The target is a protein from Bergeyella zoohelcum annotated as containing an outer membrane protein beta-barrel domain. The site considered here combines several strands with neighbouring short helices and loops, and the binder is a nanobody.

Target sequence: MKKFLFASAFALLGTVTMNAQKLGVTGGLAHLGATAKLGNEKATNSATGGYIGLLAELPLGAKVKFVPGVNYIFVENSGGVQVPLIFKFNVAEGLNLQAGPQFLFDSGEVPEQFKNYYNKTNIAIAIGAGYDINDNFFIDARYGIQVNNHLKNIPSIANASVRVNTLNVGVGYKF

Starting nanobody: EVQLVESGGGLVQAGGSLRLSCVASGISDDRPWMAWYRQPPGNERDWVATILHDFTFYADSVKGRFTVSRDNAKNTLYLQMNSLEPEDTATYYCWDFLEEIWGQGTLVTVSS

This is the structural model for those sequences.
């Protein structure tokens, strides 16, 4: 029911802006970069996979669009749902700058004894740019910077944090 | 009750290799956050290496020579020690950050 309510909210937004609304599909490469800090020590890991998703472009003004979307991220037989809520700012012919909140929901299972130590929700600020090749095709690059710690309820003496940042580079088609 | 049991210590000549094991008993679940420490004779316990999920961290004195790894199916933490030096002589302990427990230790002696 909660997932259905979120999908219904997107559909309702689409219908409210029907005259200028565009629906689209997108896909490309997703790169997940994780940084762990322990005291003064730092380590990084990364993984690259793909994404496929849906989006809606909702005009807010002459040069500003609100672009909510839902992307499925797949990496190494795992998956997550990414929900970008992007504002596109048209700055030149075909060229836009992008910013907005972005959420990533991990669909993987966590062993029961450890579930209290992981955030299942990655809350990020995304920034990026895109280019409309024509009225239908576009390319995007978007980088999400996680703002909440991926670990929770950690003993304070550990002084540890994990941040998972994302890079989406892809193409799309607007109907 | 969770217990950590180290094994694999022994006598080895300088330049040799040794692999330590630390088995988490009393549970069947993964231990995502563990570390190796060592206590040289007559000295305080020093940090050696930490594993946090898929991240590894090493003390400068062992970087490039030691490798920490984990086998979640066996609930076992490993420390692969290569290019051993007499200064590596110590009792090695594993540590679980979440339970805040130590193992009993395993002695490593490196002769010249």
């Amino acid at each position: 029911m909660k997932k259905f309510l979120f999908a219904s909210a997107f559909a309702l937004l689409g219908t409210v802006t029907m005259n200028a609304q565009k629906l689209g599909v997108t896909g490309g490469l997703a790169h997940l970069g994780a940084t762990a800090k322990l005291g003064n020590e730092k380590a990084t890991n990364s993984a690259t996979g793909g994404y496929i998703g849906l989006l809606a472009e909702l005009p807010l003004g002459a040069k500003v669009k609100f672009v909510p979307g839902v992307n499925y991220i797949f990496v190494e037989n795992s998956g997550g749902v990414q929900v970008p809520l992007i504002f596109k700012f048209n700055v030149a012919e075909g060229l836009n700058l992008q910013a907005g909140p972005q959420f990533l929901f991990d669909s993987g299972e966590v062993p029961e004894q450890f579930k209290n130590y992981y955030n299942k929700t990655n809350i990020a600020i995304a920034i990026g740019a895109g280019y409309d090749i024509n009225d239908n095709f576009f390319i995007d690059a978007r980088y999400g910077i996680q703002v909440n710690n991926h670990l929770k309820n950690i003993p304070s003496i550990a002084n540890a944090s994990v941040r998972v940042n994302t890079l989406n580079v892809g193409v799309g088609y607007k109907f | 009750e969770v217990q950590l049991v180290e094994s694999g210590g022994g006598l080895v000549q300088a330049g040799g290799s040794l692999r330590l094991s630390c088995v988490a008993s009393g549970i069947s679940d993964d231990r995502p956050w563990m570390a190796w420490y060592r206590q040289p004779p007559g000295n305080e316990r020093d940090w050696v290496a930490t594993i946090l999920h898929d991240f590894t961290f090493y003390a400068d004195s062992v970087k490039g020579r030691f490798t920490v790894s984990r086998d979640n199916a066996k609930n076992t933490l490993y420390l692969q020690m290569n290019s051993l030096e007499p200064e590596d002589t110590a009792t090695y302990y594993c540590w679980d950050f979440l339970e805040e427990i130590w193992g009993q230790g395993t002695l490593v002696t490196v002769s010249s």

Numbering is sequential along each chain and follows no antibody scheme. All structures and effects on binding are computed, not measured.

The site's strand portion includes target Ala34, Ala36 to Leu38, Glu41 to Asn45, Ala160 and Val162. Its helices and loops include Gln113, Phe114, Tyr117, Tyr118, Leu151, Asn153 to Pro155, Ile157 and Ala158. The starting nanobody, which is the initial running best, has no reliably modelled position on the target.

The first mutant combines p.Asp29Glu in CDR1 with p.Phe57Pro in CDR2, and its predicted binding is weaker. One replacement lengthens an acidic side chain, while the other removes an aromatic ring and constrains the backbone. Neither parent nor mutant docks convincingly, so contacts cannot tell us which matters.

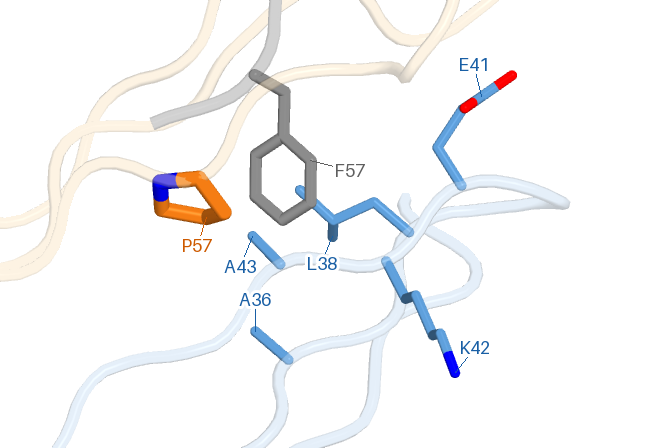
The p.Phe57Pro replacement with target Ala36, Leu38 and Glu41 to Ala43; in close-ups, old side chains are gray, new ones orange and target residues blue. In every panel, a dashed line is a polar contact in that particular model; the text follows the consensus of the predictions, so the two can differ.

With p.Asp29Asn alone, predicted binding is essentially unchanged. The amide keeps the size of the CDR1 aspartate but drops its charge, and the binder's placement stays uncertain.

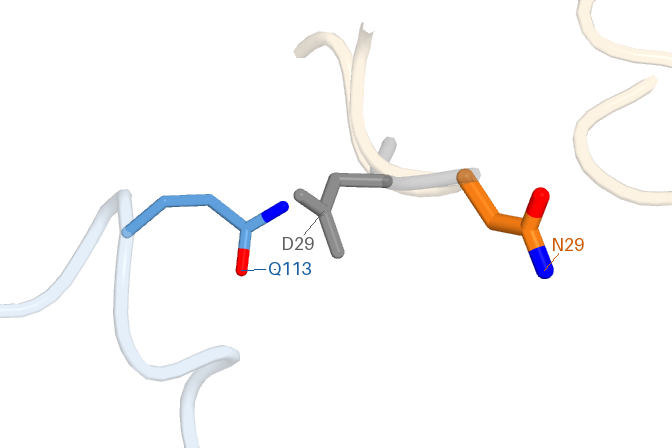
The p.Asp29Asn replacement with target Gln113.

Pairing p.Pro32Trp in CDR1 with p.Phe55Asn in CDR2 is predicted to diminish binding. One loop gains a bulky ring as the other trades a ring for a small polar group. With no trustworthy pose, the two effects cannot be separated.

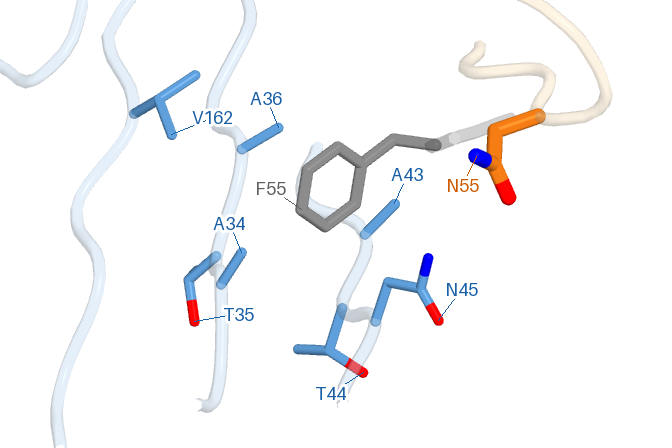
The p.Phe55Asn replacement with target Ala34 to Ala36, Ala43 to Asn45 and Val162.

The mutant carrying p.Asp29Ser and p.Leu52Phe is predicted to bind worse. It shortens and neutralises the CDR1 side chain and enlarges a hydrophobic one in CDR2, but yields no dependable contacts to explain the decline.

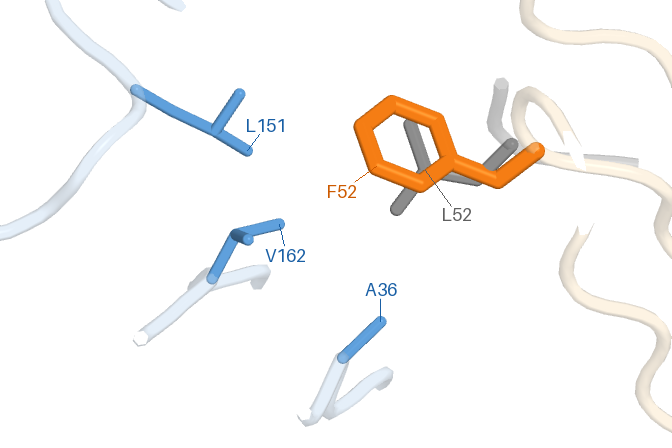
The p.Leu52Phe replacement with target Ala36, Leu151 and Val162.

For p.Trp33Tyr in CDR1 together with p.Leu52Asn in CDR2, the predicted effect is negative. Both replacements give up nonpolar surface and add a polar group. That could be the cost, although the binding geometry remains unresolved.

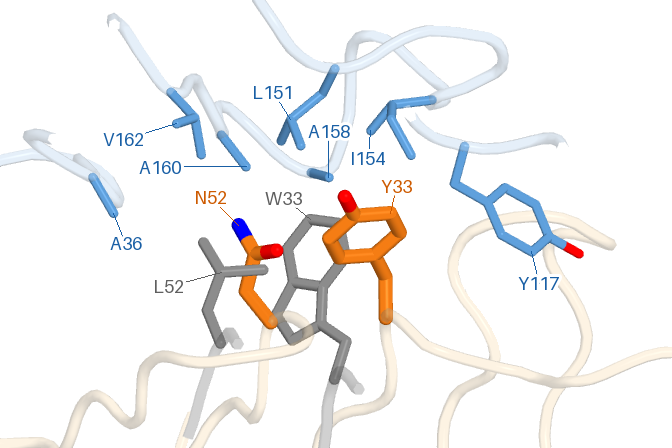
The p.Trp33Tyr and p.Leu52Asn replacements amid target Ala36, Tyr117, Leu151, Ile154, Ala158, Ala160 and Val162.

Combining p.Asp30Ser with p.Phe57Asp gives weaker predicted binding. A negative charge leaves CDR1, and another takes the place of a ring in CDR2. Again the model offers no reliable interface to interpret.

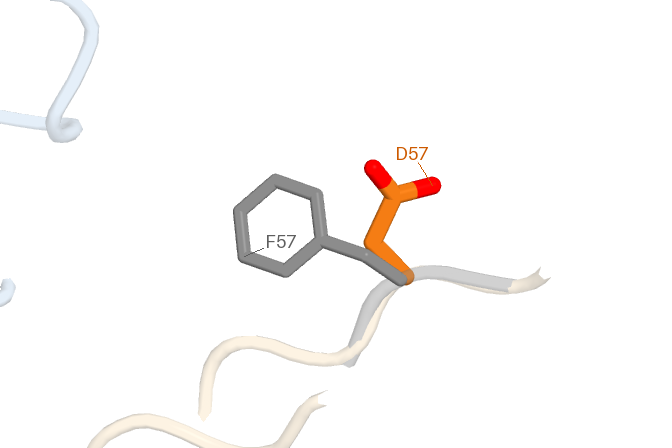
The p.Phe57Asp replacement, with the old binder laid onto the new pose and no target residue near enough to draw.

A mutant with p.Trp33Arg in CDR1 and p.Leu98Lys in CDR3 is predicted to bind more weakly. Two hydrophobic side chains become long cations, which are generally costly to bury. Whether they are buried here is unknown, since the pose is uncertain.

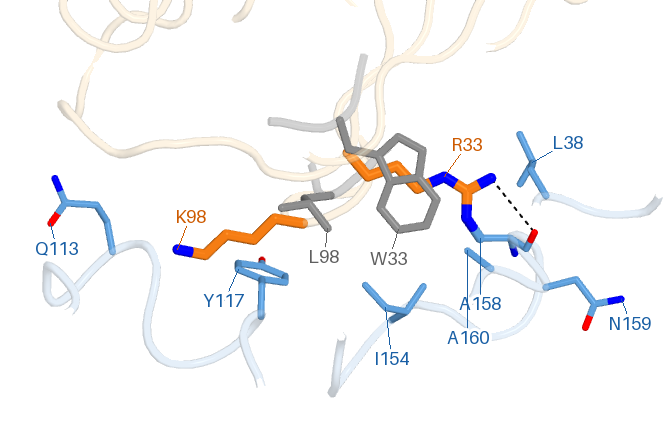
The p.Trp33Arg and p.Leu98Lys replacements amid target Leu38, Gln113, Tyr117, Ile154 and Ala158 to Ala160.

Two CDR2 replacements, p.Leu52Phe and p.Phe57Trp, are together predicted to diminish binding. There is still no credible docking, but adding aromatic bulk to this loop is evidently not enough to help.

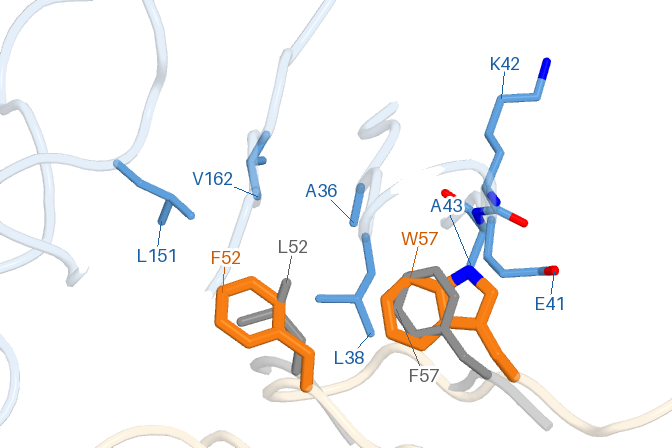
The p.Leu52Phe and p.Phe57Trp replacements with target Ala36, Leu38, Glu41 to Ala43, Leu151 and Val162.

On its own, p.Phe57Asp is predicted to bind worse than the running best. Even without a settled pose, this shows that exchanging the ring for a carboxylate carries a cost. It could account for the earlier decline when paired with p.Asp30Ser.

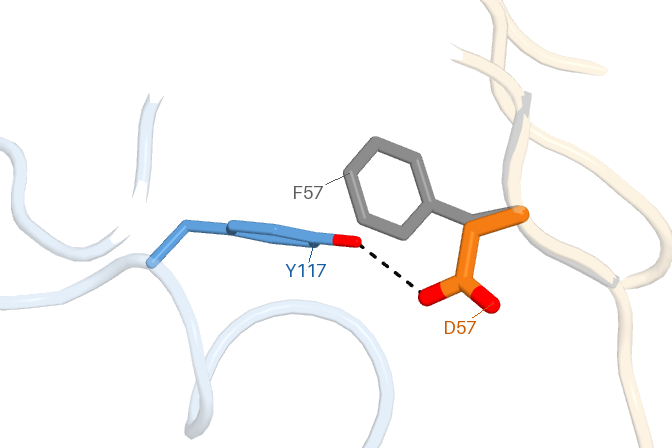
The p.Phe57Asp replacement with target Tyr117, the old binder laid onto the new pose.

The single replacement p.Asp29Ser leaves predicted binding about level, and the pose is still undetermined. Binder position 29 thus tolerates both serine and asparagine. By inference, p.Leu52Phe is the likelier liability in the mutant that combined it with this serine.

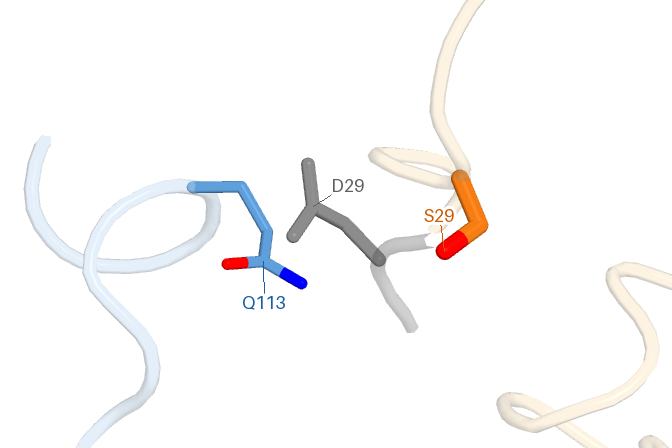
The p.Asp29Ser replacement with target Gln113.

With p.Pro32Phe in CDR1, predicted binding is stronger. The proline version has no dependable placement, whereas the phenylalanine nestles against target Phe114, Tyr117, Tyr118 and Leu151. A nonpolar ring suits this aromatic and aliphatic cluster and plausibly anchors the nanobody, though removing proline may also free the loop. The earlier tryptophan here came with the loss of binder Phe55, so it says little about ring size. This mutant becomes the running best.

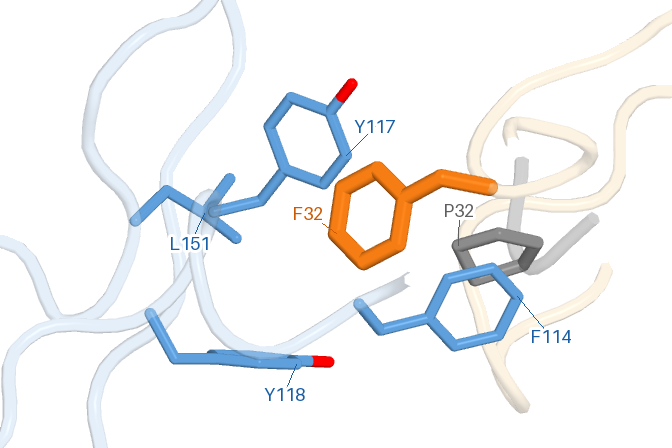
The p.Pro32Phe replacement with target Phe114, Tyr117, Tyr118 and Leu151.

Adding p.Leu98Trp in CDR3 makes predicted binding much weaker. The leucine rests against target Tyr117 and Pro155, and with tryptophan the nanobody no longer docks reliably. The larger ring may be hard to accommodate in the interface as it is arranged in this running best.

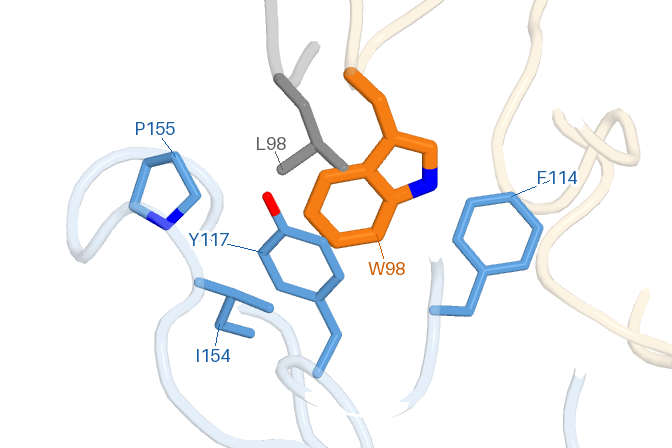
The p.Leu98Trp replacement with target Phe114, Tyr117, Ile154 and Pro155.

At the adjacent CDR3 position, p.Phe97Tyr has a roughly neutral predicted effect. Either ring only grazes target Pro155, so the added hydroxyl seems to have little to gain or disturb. The running best keeps its phenylalanine.

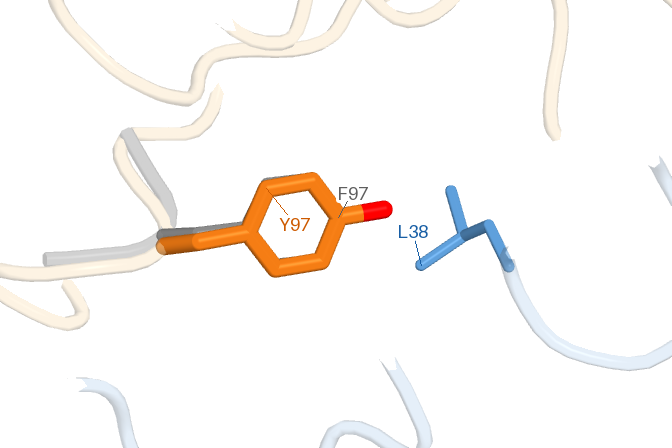
The p.Phe97Tyr replacement with target Leu38.

The mutant with p.Trp33Leu in CDR1 and p.His53Gly in CDR2 is predicted to bind much more tightly. Binder Trp33 lies against target Leu38, Ile154, Ala158 and Ala160, while the leucine only brushes Ile154 and Ala158. Binder His53 contacts target Phe114 and Tyr118 and hydrogen-bonds to the latter, while glycine loses that bond and scarcely reaches either ring.

Both positions therefore give up contacts, and the gains appear elsewhere. Binder Phe32 now reaches target Ile154 and binder Leu52 meets target Leu151, although binder Phe55 loses touch with target Val162. A reasonable inference is that trimming bulk lets the neighbouring hydrophobic residues seat better. Neither replacement is tested alone, so the credit belongs to the pair, and both enter the running best.

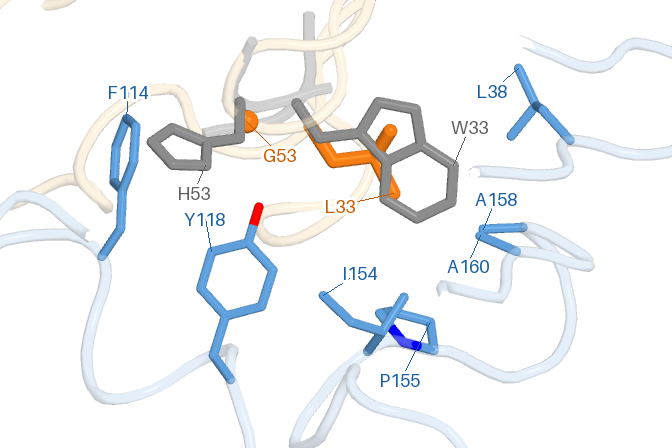
The p.Trp33Leu and p.His53Gly replacements amid target Leu38, Phe114, Tyr118, Ile154, Pro155, Ala158 and Ala160.

On this background, p.Phe97Tyr and p.Leu98Trp together are predicted to boost binding. Binder residue 97 sits against target Ala158 before and after, and Trp98 covers the same target residues as the leucine: Tyr117, Ile154 and Pro155. The contact partners alone do not explain the gain, though a broad indole could cover these nonpolar surfaces more fully.

The same tryptophan was strongly unfavourable while Trp33 and His53 were present. Their removal may have made room, particularly as Trp33 also occupied target Ile154, or Tyr97 may assist it. The mutants do not distinguish these explanations. Both replacements are carried forward into the running best.

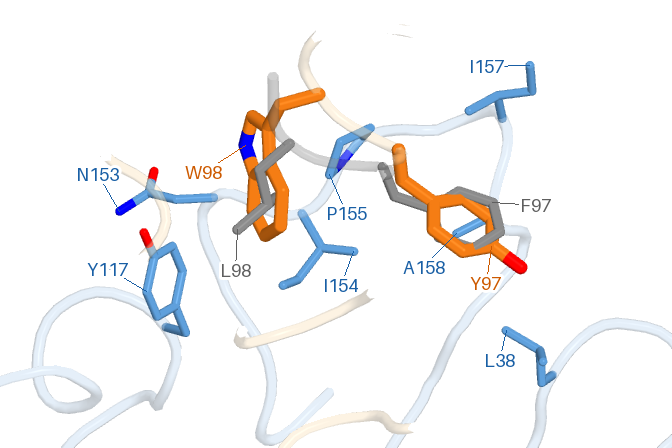
The p.Phe97Tyr and p.Leu98Trp replacements amid target Leu38, Tyr117, Asn153 to Pro155, Ile157 and Ala158.

The CDR2 replacement p.Leu52Ile is predicted to bind worse. Leucine contacts target Leu151, but isoleucine meets target Leu38 instead, and the backbone hydrogen bond from binder Asp29 to target Tyr117 disappears. The two side chains are equal in size, so branching closer to the backbone probably shifts the fit, with effects reaching CDR1. Leucine stays.

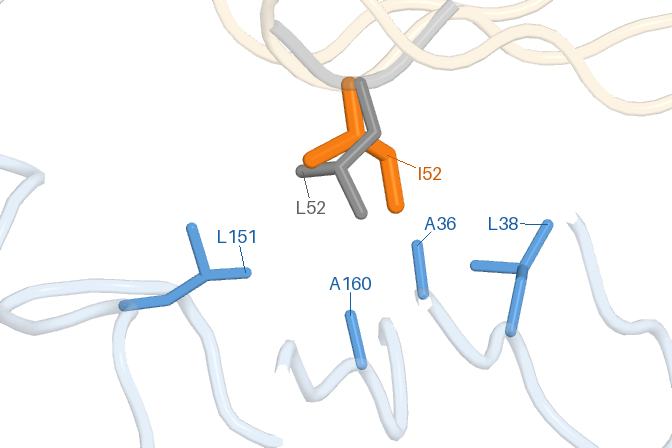
The p.Leu52Ile replacement with target Ala36, Leu38, Leu151 and Ala160.

For p.Phe32Tyr in CDR1 with p.Tyr97Asp in CDR3, the predicted effect is strongly negative. In the running best, Phe32 is set among target Phe114, Tyr117, Tyr118, Leu151 and Ile154, and Tyr97 leans on target Ala158. The mutant has no reliable pose. A hydroxyl forced into the hydrophobic cluster or a carboxylate beside the alanine could each be responsible, and neither replacement is kept.

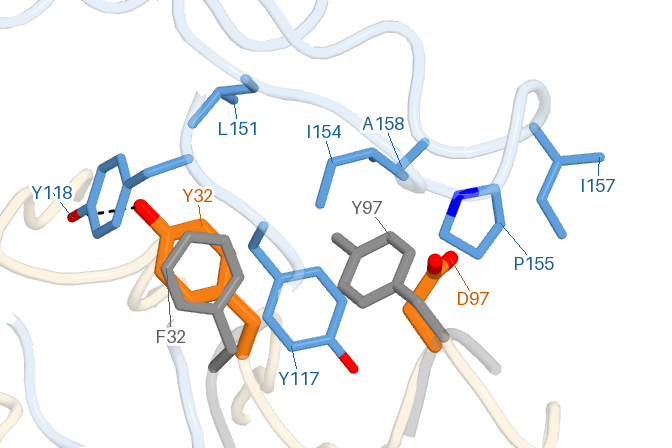
The p.Phe32Tyr and p.Tyr97Asp replacements amid target Tyr117, Tyr118, Leu151, Ile154, Pro155, Ile157 and Ala158.

The best design overall carries p.Pro32Phe, p.Trp33Leu, p.His53Gly, p.Phe97Tyr and p.Leu98Trp. Its predicted binding is far stronger than that of the starting nanobody, and its interface is modelled with confidence.

Final nanobody: EVQLVESGGGLVQAGGSLRLSCVASGISDDRFLMAWYRQPPGNERDWVATILGDFTFYADSVKGRFTVSRDNAKNTLYLQMNSLEPEDTATYYCWDYWEEIWGQGTLVTVSS

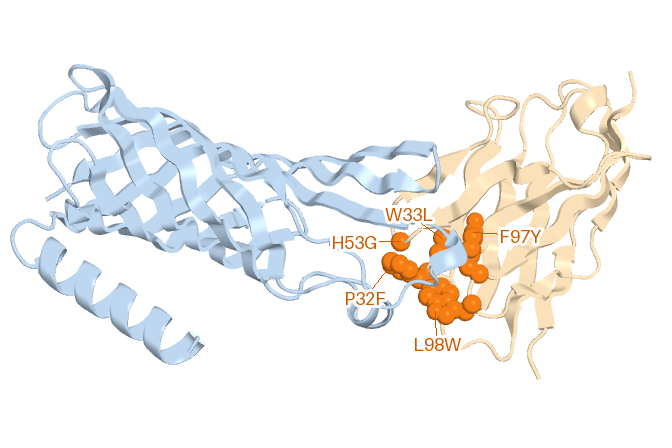
The whole final complex, with the target pale blue, the binder pale orange and side chains that differ from the start as orange spheres.

Against this target, the predictions favour a largely hydrophobic interface spanning both parts of the site. On the helices and loops, they favour phenylalanine at binder position 32, set among target Phe114, Tyr117, Tyr118, Leu151 and Ile154, and leucine at 52 against Leu151. In CDR3 they favour an aromatic ring at 97 over target Ala158 and tryptophan at 98 across Tyr117, Ile154 and Pro155. That tryptophan helps only in the company of Tyr97 and the smaller Leu33 and Gly53.

On the strands, the modelled interface rests on two native binder phenylalanines. Phe55 covers target Ala34, Ala36 and Ala43 to Asn45, and is back in contact with Val162. Phe57 spans target Ala36 to Leu38 and Glu41 to Ala43. Every mutant altering either ring has weaker predicted binding, although only p.Phe57Asp is tested alone.

Binder Asp30 adds contacts with target Gln113 and Phe114, Thr50 with Leu38, and the framework residues Trp47 and Arg70 with Glu41 and Phe114 respectively. Binder position 29 hydrogen-bonds to target Tyr117 through its backbone, and its side chain appears tolerant, at least in the starting design.

The predictions argue against a carboxylate at binder position 57, isoleucine and probably phenylalanine at 52, and the combination of extra polarity at 32 and 97. They also argue against adding tryptophan at 98 alone while 33 and 53 remain bulky. What they favour is nonpolar side chains sized to fit alongside one another, even at the price of a hydrogen bond.